# Tuning a minibinder against a reverse transcriptase

The starting design is a 66-residue minibinder with three helices. Its target is a reverse transcriptase from Plakobranchidae, possibly just one domain of the protein.

Target sequence: MPSVVQTVASNKAIAGTLLQQHEGTLHPCFYASRILKDRERNYAIIELEMLAIIFALDKFSKYLLMKPFLIQTDHAPLSFLKENKSKNARLTRWALAIQQHSFSVQHIKGSNNILSDTLSRMT

Starting design: SPHLSNKEFKDQLDKLKDRYKKAKTSNEKLLVILKAIYFYSEYAGNVDDELREELEDFIDDYFENQ

Folding the sequences together gives this model.
């Protein structure tokens, strides 16, 4: 059963949780978050979601190098086409291309993502 | 915004390329490319066009060859 990286982004912060298989069930094992830098506060939603994925994979990289893993986010990269016209076209193309890789990106509802509640409480 | 000189930018780009060359698994390669995309989003706006294009080509080549 693959490891799972859950990510969230808001206009204030990004966060990730690493869940690992233990005795037949997934358990949260590691958590990382940070407040957005000033220039990041004005990023489009696709940029913030990409940043959260990059942040989490970087923080958890030593646990992920040798195993398949699944990313779960509030937004699938494909949903961003209407929101990110022209100015960030290269970042958008790269975000769309990521889902062609050996790991899966899944969209989950915000209510099913434990990090969504955490980010709403960060002011 | 954070600022790198052209030399500092080139040095970091070369390190990314070296890590990519040495990566042993597809996950390691993807992680390097994701770091390269982040590096682009942070620093590419203020460097020479040739350096920006070199980083763009490095990232684009990954996706074209998968």

Helix 2 of the binder supplies most of the interface, laying Leu31, Leu34 and Tyr38 across a hydrophobic target surface that includes Ile54 and Leu57. Helix 3 sits against the target's Arg90, Trp94 and His101.

Each step makes one or two swaps in the binder and compares the result with the best design so far. All structures and binding effects here are computed rather than measured, so they may be mistaken.

## Step 1: What happens with Asn27 to Phe and Tyr62 to Gln?

Prediction: The design ranks lower than the start. Asn27, early in binder helix 2, hydrogen-bonds to the target backbone at Leu64 and Lys67, while binder Tyr62 rests on the target's His101. A phenyl ring cannot make those bonds, which may matter, but the variant has no reliable pose and either swap could be responsible.

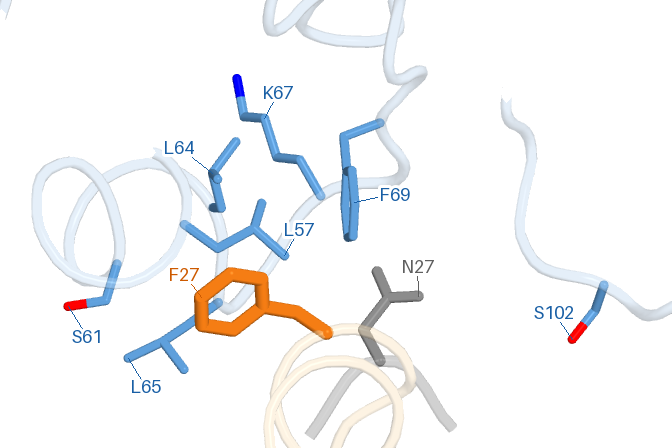
Asn27 to Phe, with the old side chain gray, the new one orange and target residues, including Leu64, Lys67 and Phe69, blue. Here and below, any dashes link polar atoms that lie close in one sampled model; the text goes by what most predictions agree on, which may be fewer bonds.

## Step 2: What does Asp60 to Ala do?

Prediction: Modelled affinity decreases. From binder helix 3, Asp60 forms a salt bridge with the target's Arg90 and a hydrogen bond to its Trp94. The variant's placement is uncertain, but alanine can form neither interaction, suggesting that the carboxylate helps anchor this helix.

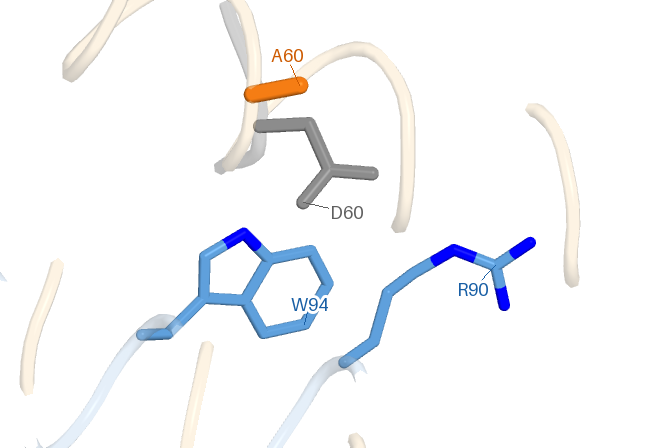
Asp60 to Ala, beside the target's Arg90 and Trp94.

## Step 3: How about Lys35 to Gln with Phe63 to Arg?

Prediction: This pair is less likely to bind, by the model. Binder Lys35 pairs with the target's Asp58, and binder Phe63 lies against its Trp94, Ala97, Ile98 and His101. No dependable pose emerges afterward. Removing a salt bridge or putting charge on a largely nonpolar patch could each explain the drop.

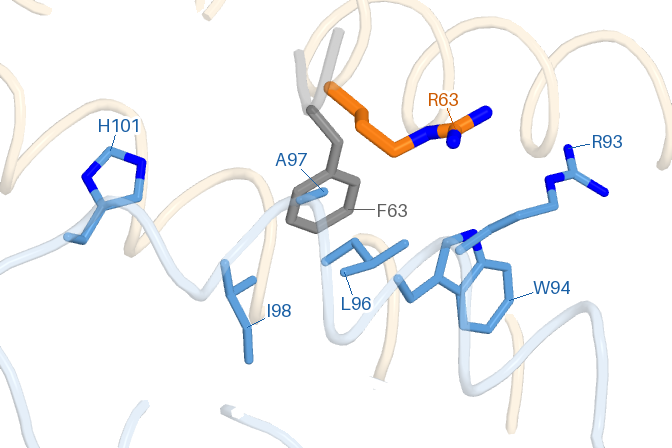
Phe63 to Arg, with the target's Trp94, Ala97, Ile98 and His101.

## Step 4: What comes of Ser41 to Ala and Glu42 to Leu?

Prediction: The design ranks far higher, and both swaps carry forward. Late in binder helix 2, Ser41 only grazes the target's Leu91, whereas alanine settles against Met50 and Leu91. Binder Glu42 pairs with the target's Arg39 but also sits near its like-charged Glu40. Leucine instead meets the target's Glu47 and Leu51.

The whole binder shifts, and its Glu8 takes over the salt bridge to Arg39. Better nonpolar packing and less repulsion are plausible reasons for the gain, though neither swap can be credited alone.

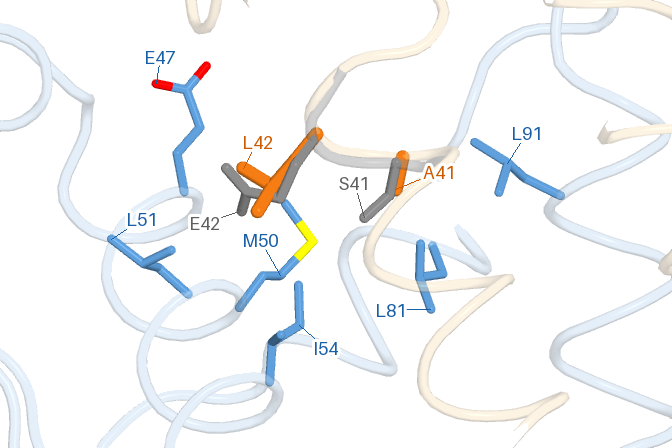
Ser41 to Ala and Glu42 to Leu near the target's Glu47, Met50, Leu51 and Leu91, with the old binder overlaid on the new pose.

## Step 5: Where does Leu31 to Ala leave the design?

Prediction: It ranks lower than the step 4 design. Leu31, on binder helix 2, reaches the target's Leu64 and Phe69, while alanine touches Leu57 instead. The distant salt bridge from binder Glu8 also disappears. A methyl group seems too short to fill this hydrophobic site.

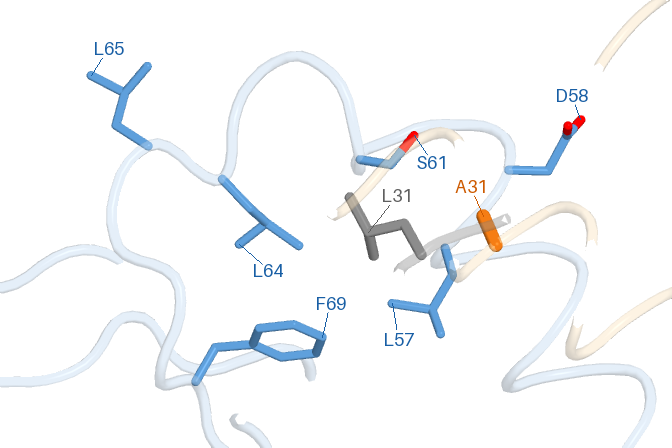
Leu31 to Ala, among the target's Leu57, Leu64 and Phe69.

## Step 6: What follows from Glu8 to Trp and Leu30 to Ala?

Prediction: Computed affinity decreases. In binder helix 1, tryptophan gives up the salt bridge to the target's Arg39 and hardly touches it. Binder Ala30 keeps leucine's contacts with the target's His101 and Phe103 but no longer reaches Ile98. Nearby, binder Thr25 and Asn27 lose hydrogen bonds to the target backbone, so the cost may have several sources.

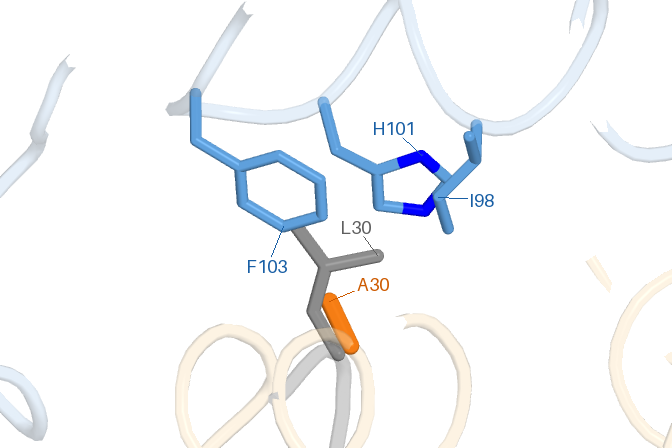
Leu30 to Ala, facing the target's Ile98, His101 and Phe103.

## Step 7: How do Leu30 to Ser and Phe63 to Asn fare?

Prediction: By the model, the variant is far less likely to bind. Binder Leu30 and Phe63 cover adjoining target patches that meet at Ile98. Smaller, polar side chains probably cover that surface poorly, although the new complex is too uncertain to show this.

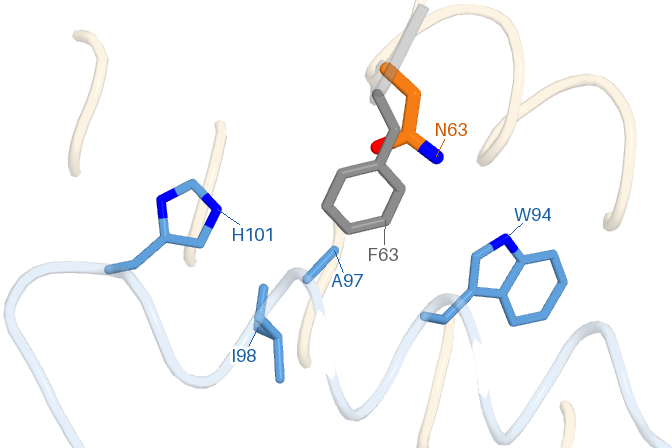
Phe63 to Asn near the target's Trp94, Ala97 and Ile98, with the variant overlaid on the earlier design's pose.

## Step 8: What is the effect of Thr25 to Lys?

Prediction: The ranking is essentially unchanged, and the step 4 design stays. Thr25, in the binder loop before helix 2, hydrogen-bonds to the target backbone at Leu65 and touches Met66. Lysine keeps only the Met66 contact, and binder Asn27 loses its bond to the target's Leu64. Those particular bonds appear dispensable here.

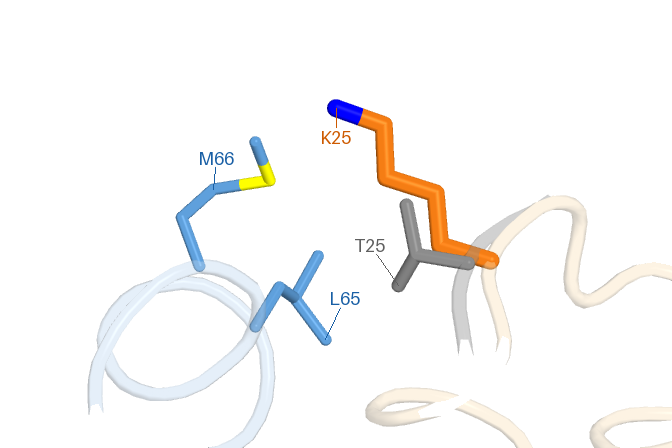
Thr25 to Lys, next to the target's Leu65 and Met66.

## Step 9: What about Leu34 to Met plus Leu42 to Val?

Prediction: Expected affinity decreases sharply. Binder Leu34, midway along helix 2, sits against the target's Leu57, Phe69 and Phe103, and binder Leu42 against its Glu47 and Leu51. The variant cannot be placed with confidence. Both replacements are hydrophobic, so shape may be the issue: methionine is longer and more flexible, valine shorter.

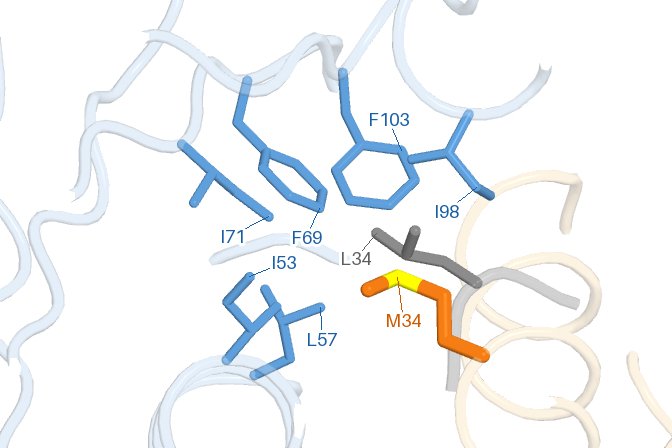
Leu34 to Met, amid the target's Leu57, Phe69 and Phe103.

## Step 10: What do Leu30 to Ile and Tyr38 to Phe bring?

Prediction: Modelled affinity increases greatly, making this the best design so far. Binder Ile30 retains the target's His101 and Phe103, while the contact with Ile98 passes to binder Ile37. Binder Phe38 keeps tyrosine's target partners, Met50, Ile53, Ile54 and Leu81, and adds Pro77 and Leu78.

Burying a hydroxyl among nonpolar groups is costly, so removing it plausibly suits this pocket. The two swaps arrive together, however, and their shares are unknown.

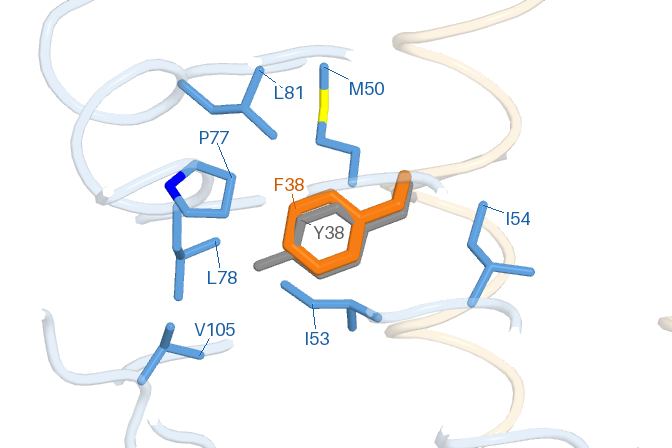
Tyr38 to Phe, with the target's Met50, Ile53, Ile54, Pro77, Leu78 and Leu81.

## Step 11: How does Leu34 to Ile compare?

Prediction: It ranks higher, and the swap is kept. Leucine here touches the target's Leu57 and Phe103, and isoleucine reaches Phe69 and Ile98 as well, although some contacts elsewhere drop away. The two side chains are the same size, so branching closer to the backbone seems to fit this site better.

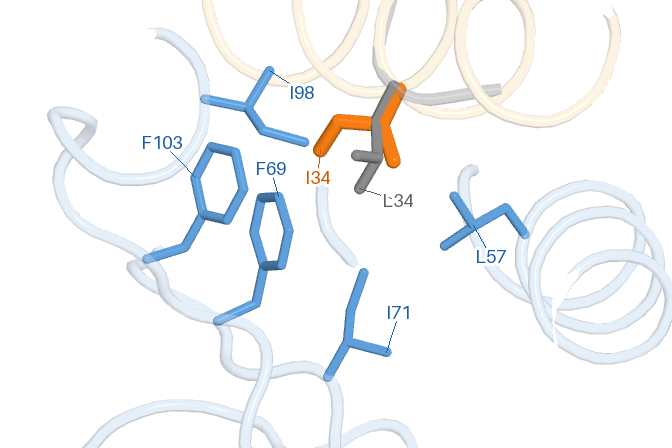
Leu34 to Ile, among the target's Leu57, Phe69, Ile98 and Phe103.

## Step 12: What happens with Phe38 to Trp and Tyr40 to Trp?

Prediction: The result ranks far lower than the step 11 design. Binder Phe38 occupies the target pocket around Ile53, while binder Tyr40 hydrogen-bonds to the target's Asn88 and leans on Leu91 and Trp94. Tryptophan may crowd the pocket or disrupt that bond, but there is no trustworthy pose to check.

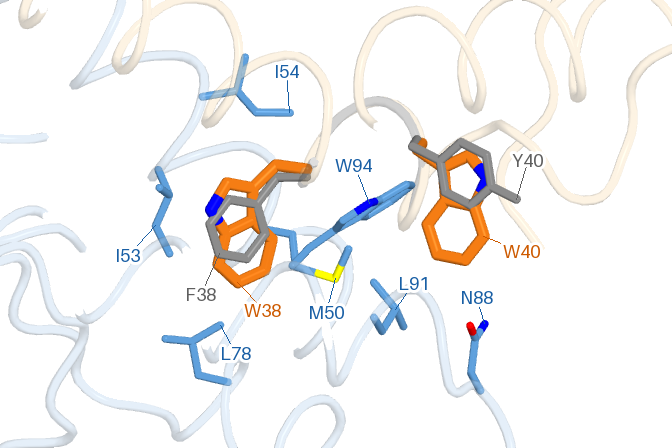
Phe38 to Trp and Tyr40 to Trp, near the target's Met50, Ile53, Asn88 and Trp94.

## Step 13: Where do Ile34 to Val and Phe38 to Leu lead?

Prediction: Binding becomes less likely, by the model. Of isoleucine's target partners, binder Val34 keeps only Phe103. Binder Leu38 still meets the target's Met50, Ile53 and Ile54 but falls short of Pro77 and Leu81. Both swaps remove bulk and probably leave hydrophobic space unfilled.

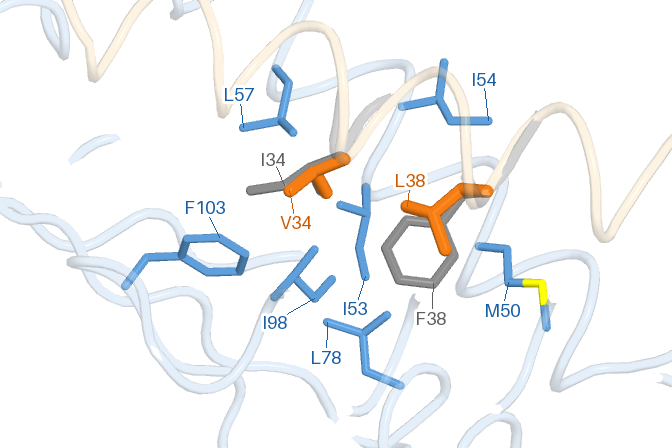
Ile34 to Val and Phe38 to Leu, with the target's Met50, Ile54, Leu57 and Phe103.

## Step 14: What results from Leu31 to Met and Ala41 to Asp?

Prediction: There is a large decrease in computed affinity. Binder Met31 keeps most of leucine's contacts, and binder Asp41 touches the target's Met50 in addition to Leu91. The contacts alone do not explain so large a drop. One possibility is the cost of pressing aspartate's charge against nonpolar side chains.

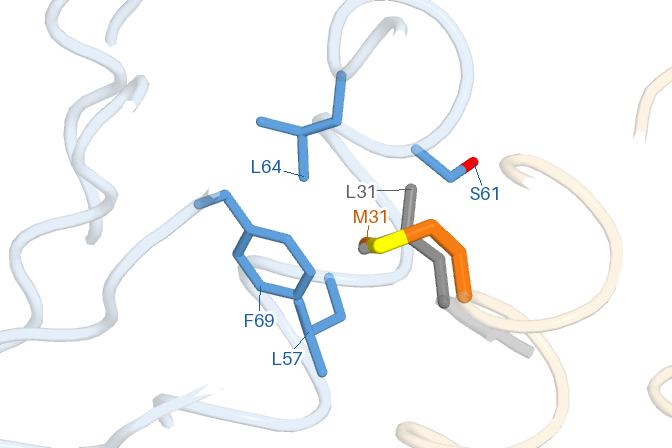
Leu31 to Met, beside the target's Leu57, Ser61, Leu64 and Phe69.

## Step 15: How about His3 to Trp with Phe63 to Trp?

Prediction: Expected affinity holds about level, and neither swap is kept. Binder position 3, in the opening loop, only brushes the target's Arg39 and Tyr43 either way. Binder Trp63 retains the target's Ala97 but loses Trp94, hinting that this position tolerates another aromatic ring.

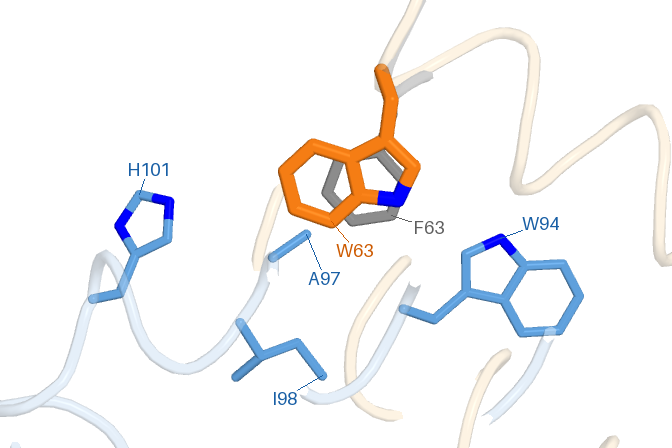
Phe63 to Trp, alongside the target's Trp94 and Ala97.

## Step 16: What do Arg19 to Phe and Asn27 to Arg do?

Prediction: The design ranks lower. Arg19, in binder helix 1, scarcely reaches the target's Asp58, and phenylalanine finds no consistent partner. Binder Arg27 lies against the target's Leu65 and Pro68, giving up asparagine's backbone bonds to Leu64, Leu65 and Lys67. Losing that network is the likelier cause, though it is not tested alone.

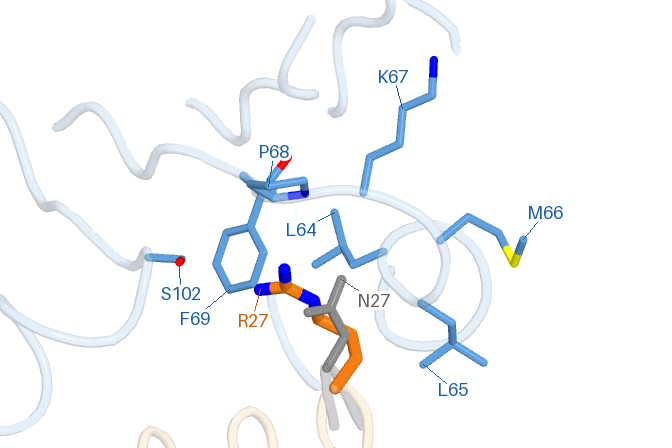
Asn27 to Arg, by the target's stretch from Leu64 to Phe69.

## Step 17: What is the effect of Ile34 to Ser?

Prediction: Modelled affinity decreases steeply. Serine stays in touch with the target's Phe103 but loses Leu57, Phe69 and Ile98. As a lone swap, this is good evidence that a small polar group cannot stand in for hydrophobic bulk in the middle of binder helix 2.

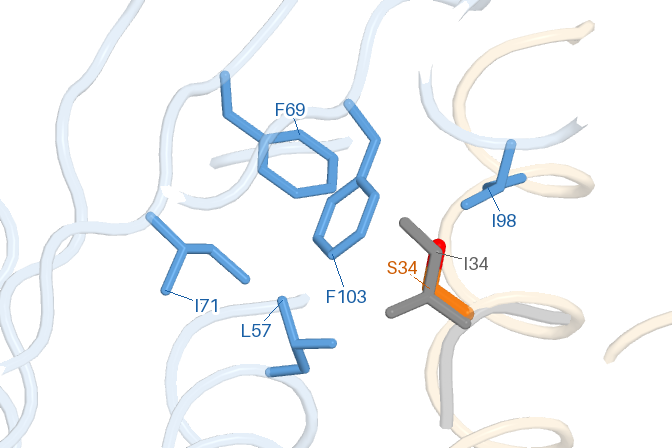
Ile34 to Ser, amid the target's Leu57, Phe69, Ile98 and Phe103.

## Step 18: How do Asn27 to Ser and Asp60 to Tyr fare?

Prediction: This variant is far less likely to bind, by the model. Binder Ser27 bonds to the target backbone only at Leu65. Binder Asp60 has salt bridges to the target's Arg90 and Arg93 and a hydrogen bond to Trp94, whereas tyrosine merely skims Trp94. Polar anchors on both helices appear to weaken at once.

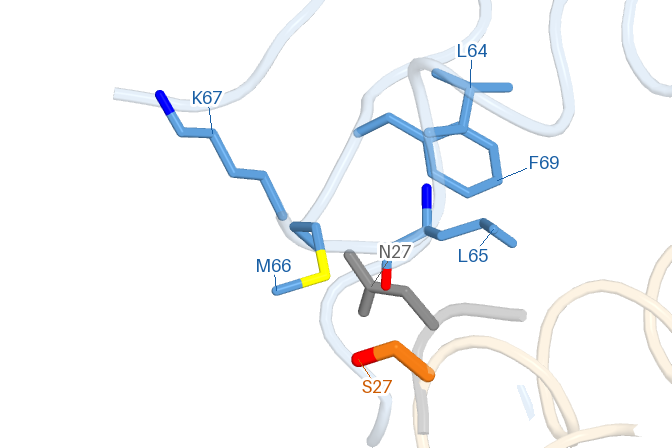
Asn27 to Ser, near the target's Leu64, Leu65 and Lys67.

## Step 19: What comes of Tyr43 to Ile and Asp60 to Ser?

Prediction: The pair ranks far lower. Tyr43, late in binder helix 2, hydrogen-bonds to the target's own Tyr43, while isoleucine makes no lasting contact. Binder Ser60 only grazes the target's Arg90 and Trp94, without aspartate's salt bridges or hydrogen bond. Together with step 2, this points to the missing carboxylate, though both swaps may contribute.

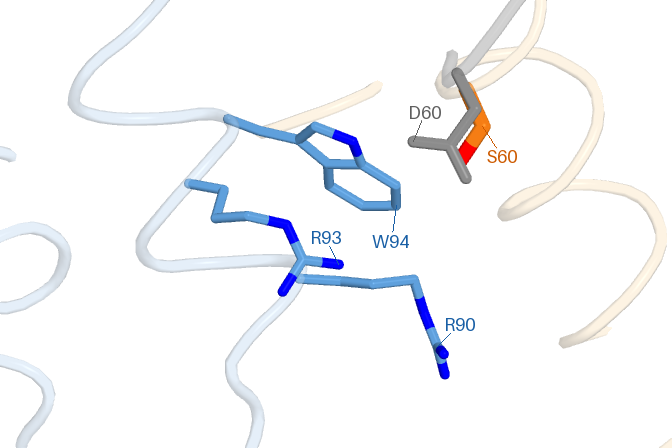
Asp60 to Ser, facing the target's Arg90, Arg93 and Trp94.

## The best design overall

The step 11 design comes out on top, ranking far higher than the start. It carries Leu30 to Ile, Leu34 to Ile, Tyr38 to Phe, Ser41 to Ala and Glu42 to Leu, all on helix 2, and its interface is predicted with confidence.

Final design: SPHLSNKEFKDQLDKLKDRYKKAKTSNEKILVIIKAIFFYALYAGNVDDELREELEDFIDDYFENQ

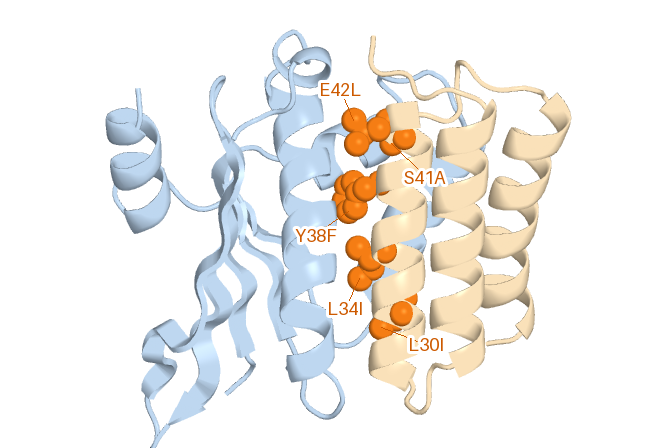
The final complex, with the target pale blue, the binder pale orange and side chains that differ from the start as orange spheres.

## What this target wants from a binder

The predictions favor a closely fitted hydrophobic face on binder helix 2. Single swaps support isoleucine at 34, against the target's Leu57, Phe69, Ile98 and Phe103, and leucine over alanine at 31. Paired swaps support isoleucine at 30, phenylalanine at 38, alanine at 41 and leucine at 42.

Around that face, they favor binder Asp60 opposite the target's Arg90, Arg93 and Trp94. With less direct evidence, they also favor binder Asn27 against the target's loop backbone and an aromatic ring at binder position 63.

The changes to avoid, by these predictions, are removing the carboxylate at 60, shrinking the central hydrophobic side chains and putting polar or charged groups on the nonpolar face. Hydrophobicity alone does not seem sufficient, since variants carrying Met34 or Trp38 rank far lower: each side chain also needs a shape that suits its site.